# Mutational analysis of a minibinder against a Nitrospirota cyclase

The site on this cyclase from Nitrospirota posed a problem of mixed chemistry: a binder had to cover exposed leucine, methionine and isoleucine side chains while accommodating the acidic and basic residues around them. All structures and binding outcomes described here came from computational prediction of the interface, and none was measured.

Target sequence: MDMPTYMLMRLKVRDFFTWKKIYDTQLMKRIEVGLIEKYLFQGTDDTTEVTILYQAKDLARARAFSASPELRERMEKAGVVKGPEIYFLNSYSEAVAMASGF

Starting minibinder, 85 residues: SKEKEKFNLLLDAIIEILKEQFKENPEEFEYIAKKIKKFAKKNPGDKNALLQAVTDLASDKISDRKQFLSLAKKIDKVNKEIEAL

A model of the two together, with the target as the first chain:
């Protein structure tokens, strides 16, 4: 429960600004499924390659959403043409820091 | 402009919501309010950036999921009311 869990998402979009505009409207949905954006990256060689790192505050809800038809529908409407590729991750460095008590 | 006025109304409403949320911890309220006001000065009129910054800061200070969701819903409700003006 207390160890930070993350969700890494990679996708390719038709147009970054069109996608970003729609992405911004979905903040409450992200909050409802426990996803807090920490970084939003664009590929250095291709700005339509998008990578997002979220903290997953509620792993069960995030997993369910990531597998849902709702996510696929939202991605299609936003102009996602490849992906999403989704990975759930634990932070090894934060786990070590917590065990050290610093 | 009308969008600038709506942004300022949203900022003021968010600050009042946070003041109530952290009424038992005024030092924490002052810290968060200061950071949000600074962010708003650097990003004037950008409502979506403001909402994300508020959400990011509040998520670090509120560990209880139900309490955090309740706060987020209050902010979302006010945002929608101001958009309708």
């Amino acid at each position: 429960m207390d160890m930070p869990t993350y969700m890494l998402m990679r996708l390719k979009v038709r147009d970054f600004f069109t996608w970003k505009k729609i992405y911004d409207t979905q903040l409450m949905k992200r909050i409802e499924v426990g996803l807090i954006e920490k970084y939003l990256f664009q590929g250095t060689d291709d700005t339509t390659e998008v990578t997002i790192l979220y903290q997953a505050k509620d792993l069960a809800r995030a997993r369910a959403f990531s597998a849902s038809p709702e996510l696929r529908e939202r991605m299609e409407k936003a102009g996602v043409v490849k992906g999403p590729e989704i990975y759930f991750l634990n932070s090894y460095s934060e786990a070590v820091a917590m065990a050290s008590g610093f | 402009s009308k969008e600038k006025e709506k942004f300022n109304l949203l900022l003021d409403a968010i600050i009042e919501i946070l003041k109530e949320q952290f009424k038992e911890n005024p030092e924490e309220f002052e810290y968060i309010a200061k950071k949000i006001k600074k962010f708003a000065k650097k990003n004037p009129g950008d409502k979506n950036a403001l909402l994300q910054a508020v959400t990011d800061l509040a998520s670090d200070k509120i560990s209880d999921r139900k309490q955090f969701l309740s706060l987020a819903k209050k902010i979302d409700k006010v945002n929608k009311e101001i958009e309708a003006l």

The starting design met the target through helices 3 and 4. Binder T55, F68, L69 and A72 surrounded target I31, binder A72 and D76 lay against target M28, and binder D56, S59 and F68 covered target I36. Among the polar contacts, binder D60 paired with target K38 and binder R65 with target D58. Each candidate was made from the current lead, the best design at that point, and compared with it. All mutations were in the binder.

(1) Carrying A72S and D76E, the binder was predicted to bind worse than the starting design. In helix 4, A72 had rested on target M28 and I31, and D76 on M28. The candidate could not be placed reliably, so its contacts were unknown. A hydroxyl may have suited this nonpolar patch poorly, but the two mutations were not separated.

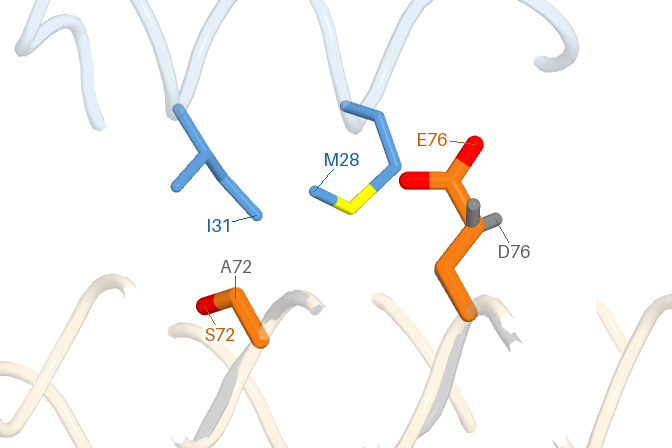
A72S and D76E overlaid on the earlier pose near target M28 and I31, with old side chains in gray, new ones in orange and target residues in blue. These views use one predicted model apiece and draw its polar contacts as dashes; the description keeps to bonds found in a majority of the models.

(2) On this prediction, N48L, L51Y, D56E and F68L together would weaken binding. In the current lead, N48 touched target D24, L51 grazed target L27, D56 met target I36, and F68 spanned target I31 and I36. No dependable arrangement emerged for the new complex, and the loss could not be assigned to any one mutation.

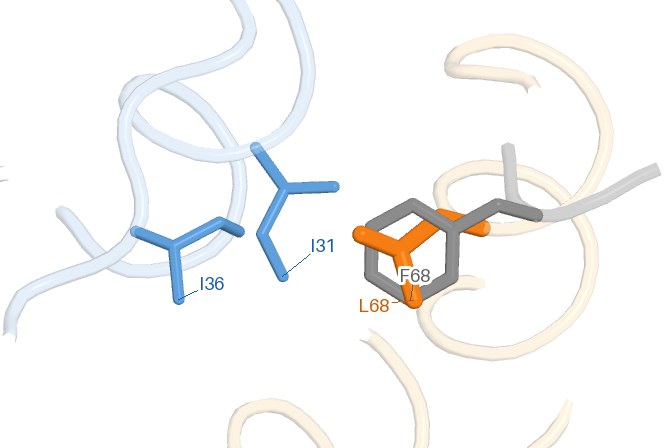
F68L beside target I31 and I36.

(3) When L69M and A72G were modeled, the complex was destabilized. Both original residues had contacted target I31, and A72 also M28, but the candidate's position was uncertain. Glycine removes a methyl group and tends to loosen helices, while methionine is more flexible than leucine, so either could have contributed.

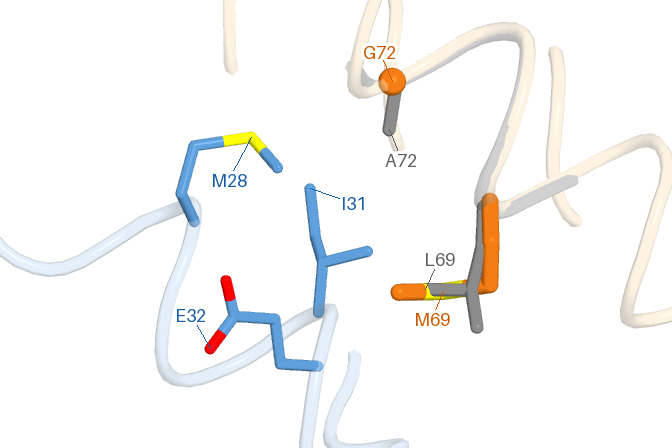
L69M and A72G overlaid on the earlier pose, with target M28, I31 and E32.

(4) The A72E candidate appeared, in the prediction, to bind less strongly than the current lead, which was still the starting design. It gave no trustworthy geometry. Glutamate would put a charge where alanine had met target M28 and I31, near the acidic target E32, so the cost of burying that charge was a plausible cause.

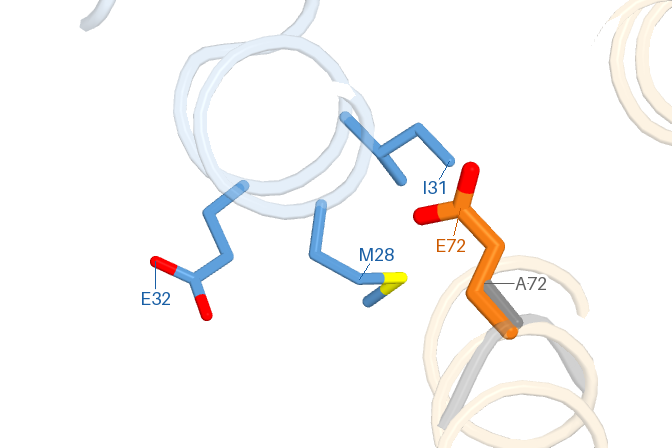
A72E overlaid on the earlier pose, with target M28, I31 and E32.

(5) A13K and L69I were tried, and modeled binding rose. Position 13, in helix 1, had no persistent target contact before or after. L69 had packed against target I31, whereas I69 only brushed I31 and E32. These contacts did not explain the gain. Both mutations were carried forward.

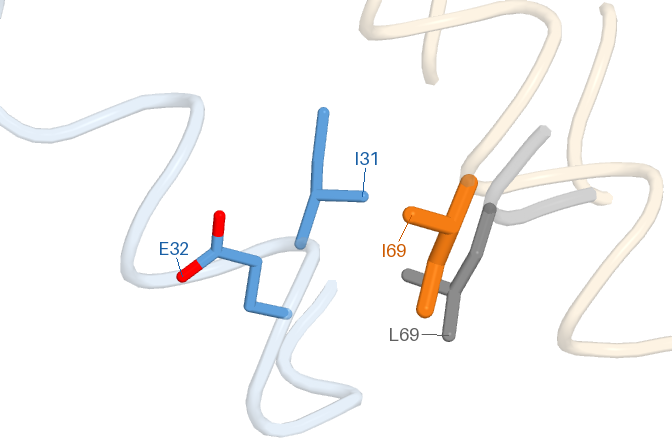
L69I beside target I31 and E32.

(6) Carrying K73H, the binder was expected to bind much like the current lead. Histidine settled against target M28, which the lysine in helix 4 had scarcely reached. The closer contact brought no evident benefit, and K73 was kept.

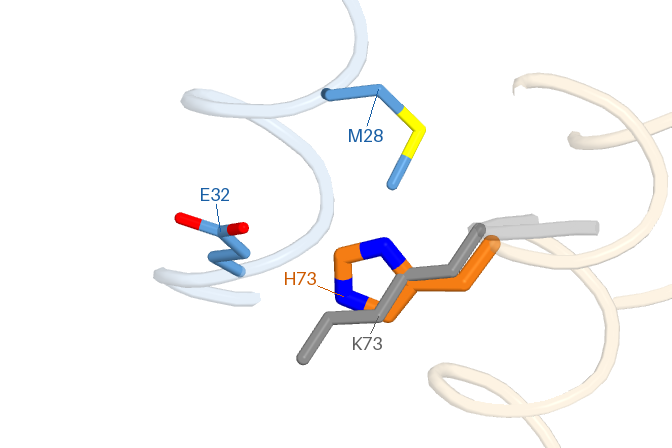
K73H beside target M28 and E32.

(7) On this prediction, T55A would make binding stronger. The threonine in helix 3 had pressed against target I31, while alanine only skimmed target L27 and I31. Elsewhere, binder D60 gained a salt bridge to target K57. The smaller residue may have let the helix seat more comfortably, and alanine also favors helical structure more than threonine does. This candidate became the current lead.

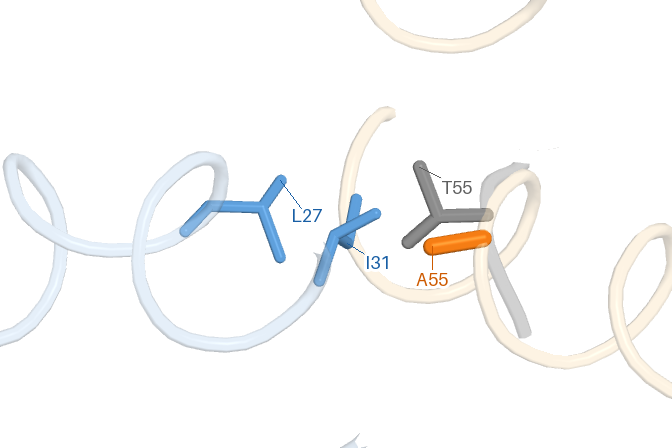
T55A beside target L27 and I31.

(8) When K4E was modeled, the stability of the complex was essentially unaffected. Neither residue at this helix 1 position made lasting contact with the target, consistent with a charge reversal too remote to matter. The mutation was not retained.

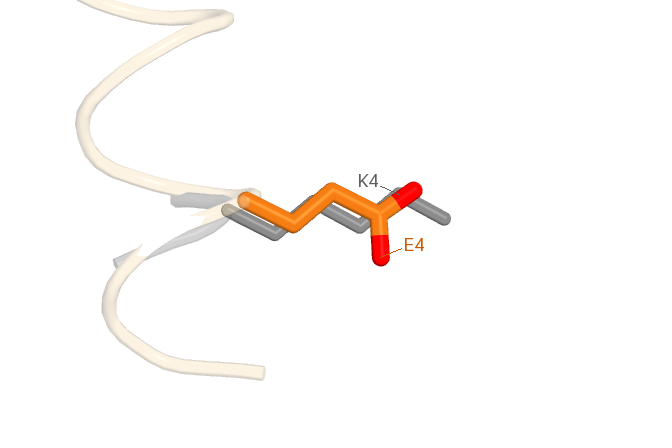
K4E, with no target residue near enough to be drawn.

(9) The candidate with L51F, D56E, R65W and A72L was predicted to bind far less strongly than the current lead. F51 reached target L27 and M28, E56 preserved the aspartate's salt bridge to target K38, and L72 stayed on target M28 and I31. W65 lay against target E32, G34 and K57, but lost the arginine's salt bridge to target D58 and its hydrogen bond to the E32 backbone. Those polar losses may have contributed, although this candidate alone could not single out a cause.

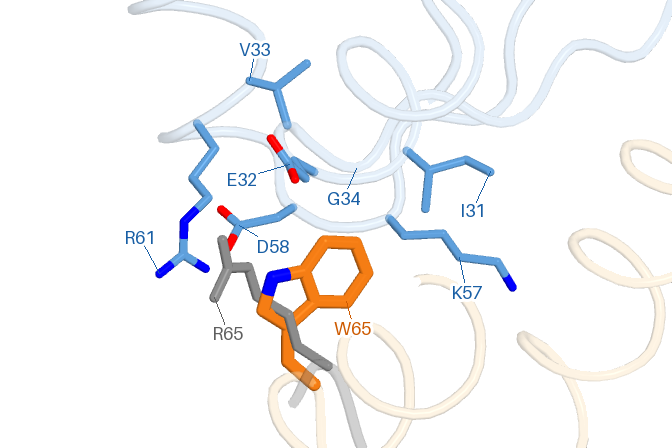
R65W among target E32, G34, K57, D58 and R61.

(10) R65L was tried, and computed binding dropped. Leucine contacted target G34, D58 and R61 and removed the like-charge pairing with R61, but its side chain could form neither the salt bridge nor the hydrogen bond. Contacts also shifted elsewhere, including loss of the bridge from binder D60 to target K57. Arginine's polar interactions apparently outweighed any repulsion, and it was kept.

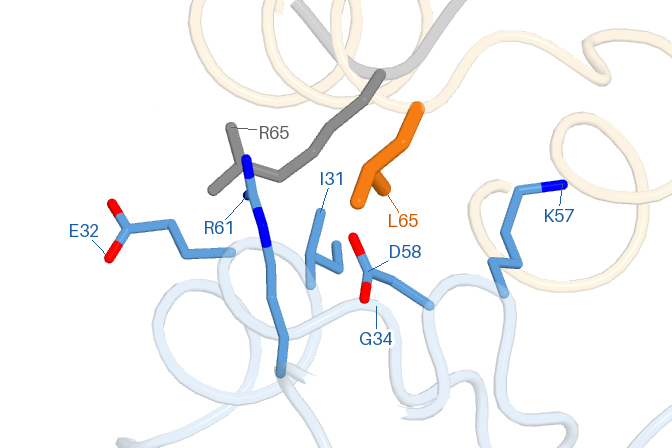
R65L among target E32, G34, K57, D58 and R61.

(11) Carrying L51Y and F68M, the binder was predicted to bind far worse than the current lead. L51 had made only slight contact with target L27, whereas F68 had covered target I31 and I36. The candidate had no reliable placement. As in candidate 2, tyrosine at 51 accompanied loss of the ring at 68, so their effects could not be distinguished.

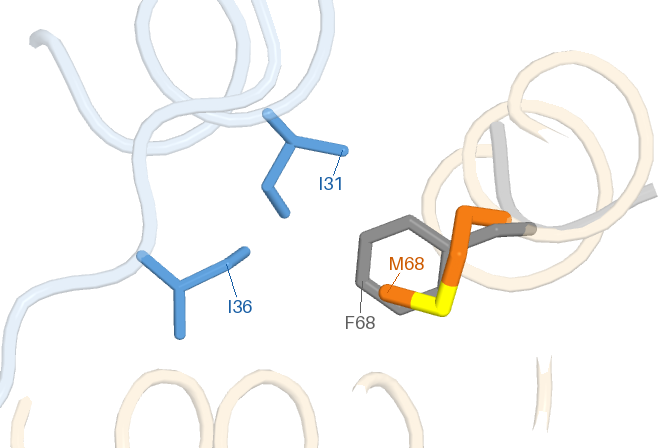
F68M beside target I31 and I36.

(12) On this prediction, K73R would make no appreciable difference to binding. Arginine exchanged a glancing contact with target M28 for a salt bridge to target E32. Ion pairs at an interface rim compete with water and often yield little, which may have applied here. The current lead was unchanged.

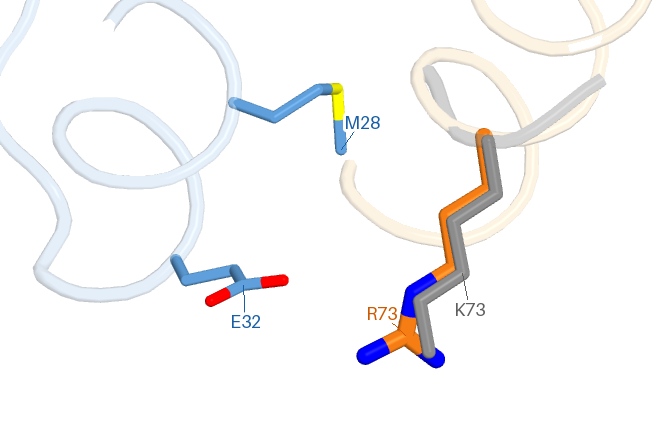
K73R beside target M28 and E32.

(13) When R65Y was modeled, the complex remained about as stable. Tyrosine gave up the arginine's bonds to target D58 and E32, but hydrogen-bonded to the backbone of target I31 and lay against I31, G34 and K57. These contacts may have compensated, suggesting that the salt bridge was replaceable. The mutation was not adopted.

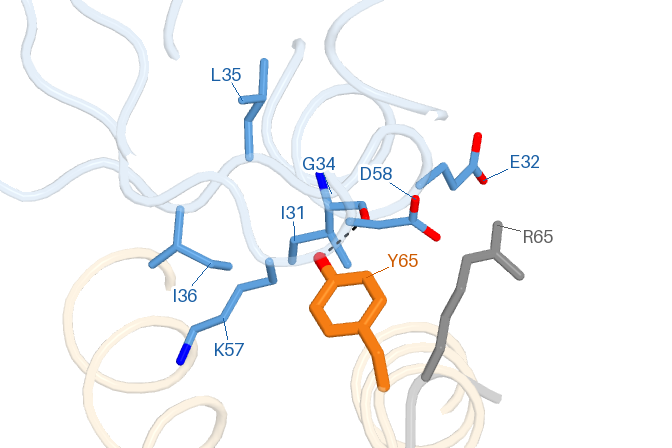
R65Y among target I31, E32, G34, K57 and D58.

(14) With R65W alone, the candidate appeared in the model to bind less strongly than the current lead. Like tyrosine, tryptophan lost the bridge to target D58 and bonded to the backbone of target I31. It also touched target G34, I36 and K57. Both aromatic candidates lost a hydrogen bond from binder N48 to target D24, and the contacts did not explain their different outcomes. The decline was smaller than in candidate 9, implying that the other mutations there had added to it.

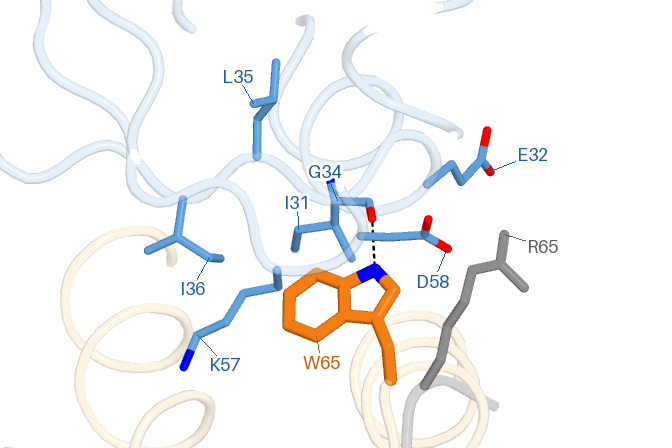
R65W among target I31, G34, I36, K57 and D58.

(15) S59Q was tried, and predicted binding fell. The serine in helix 3 had sat against target I36 and made a backbone hydrogen bond with target K57, whereas glutamine merely rested on K57. Binder L51 and A55 gained packing, but F68 lost its contact with target I36, and A72 its contact with target I31. The longer side chain may have tilted helix 4 away from the nonpolar patch. S59 was kept.

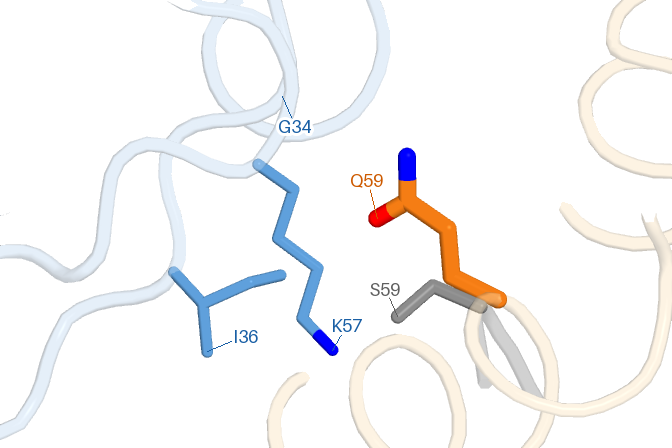
S59Q, with the old binder overlaid on the new pose, near target G34, I36 and K57.

(16) Carrying D60T, the binder was expected to bind about as well as the current lead. The salt bridge to target K57 disappeared, and threonine only grazed target K38. That ion pair therefore seemed to contribute little on balance. D60 remained in place.

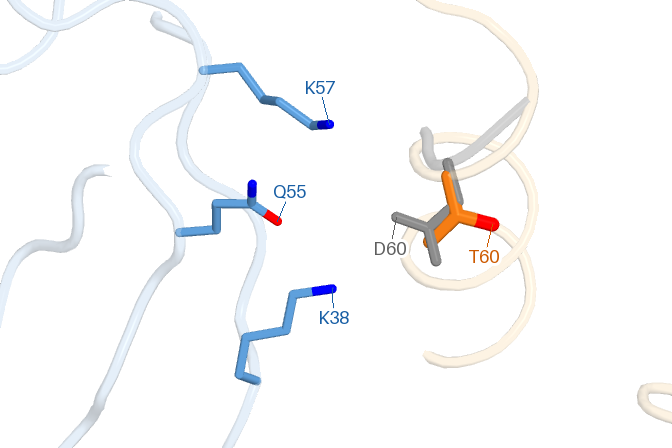
D60T beside target K38, Q55 and K57.

(17) On this prediction, D56S, F68I, I69V and A72F together would strengthen binding. D56 had contacted target I36 and formed a salt bridge with target K38, whereas S56 hydrogen-bonded to K38, including through the backbone. I68 kept target I31 but traded I36 for K57, V69 met target I31 as well as E32, and F72 set a ring against target M28 and I31.

Elsewhere, binder S59 gained hydrogen bonds to target K38 and Q55, and binder I62 a backbone hydrogen bond with target K57. The hydrogen bond from binder N48 to target D24 and the bridge from binder D60 to K57 were lost. Shifting bulk from position 68 to 72 may have allowed a closer fit, but no mutation was tested alone. All four were carried forward.

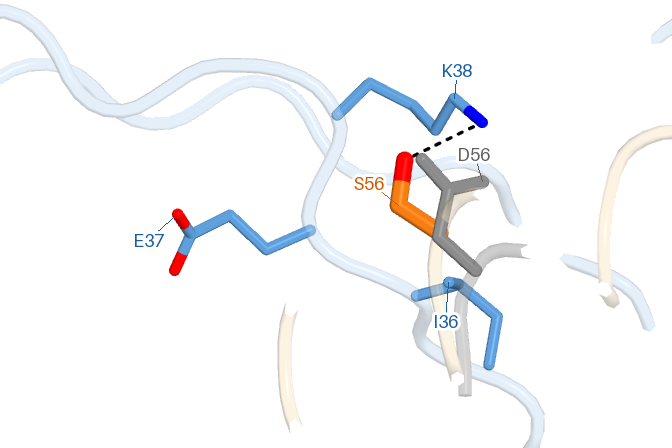
D56S beside target I36, E37 and K38.

Candidate 17 was the best design overall, with a confidently modeled interface and far better predicted binding than the start. It differed from the starting sequence by A13K, T55A, D56S, F68I, L69V and A72F.

Final sequence: SKEKEKFNLLLDKIIEILKEQFKENPEEFEYIAKKIKKFAKKNPGDKNALLQAVASLASDKISDRKQIVSLFKKIDKVNKEIEAL

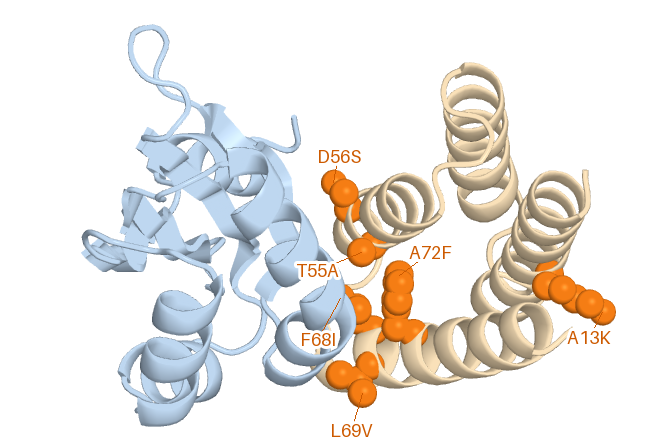
The final complex, with the target in pale blue, the binder in pale orange and side chains that differ from the start as orange spheres.

Taken together, the predictions favored nonpolar cover for target M28 and I31 from binder positions 68, 69 and 72, with isoleucine, valine and phenylalanine in the best combination. On helix 3 they favored small residues: alanine at 55, serine at 59 and, as part of a joint change, serine at 56. Between them, the serines hydrogen-bonded to target K38, Q55 and K57. At binder position 65 they favored arginine, which engaged target D58 and the E32 backbone, with tyrosine a comparable alternative.

The predictions disfavored glutamate at binder position 72, glutamine at 59, and leucine or tryptophan at 65. Serine or glycine at 72 and aromatic residues at 51 appeared only in combinations predicted to bind more weakly, so the evidence against them was less direct. Adding a salt bridge at 73 or removing one at 60 changed little, suggesting that a close fit over the nonpolar patch, with hydrogen bonds beside it, mattered more than extra charge pairs at the rim.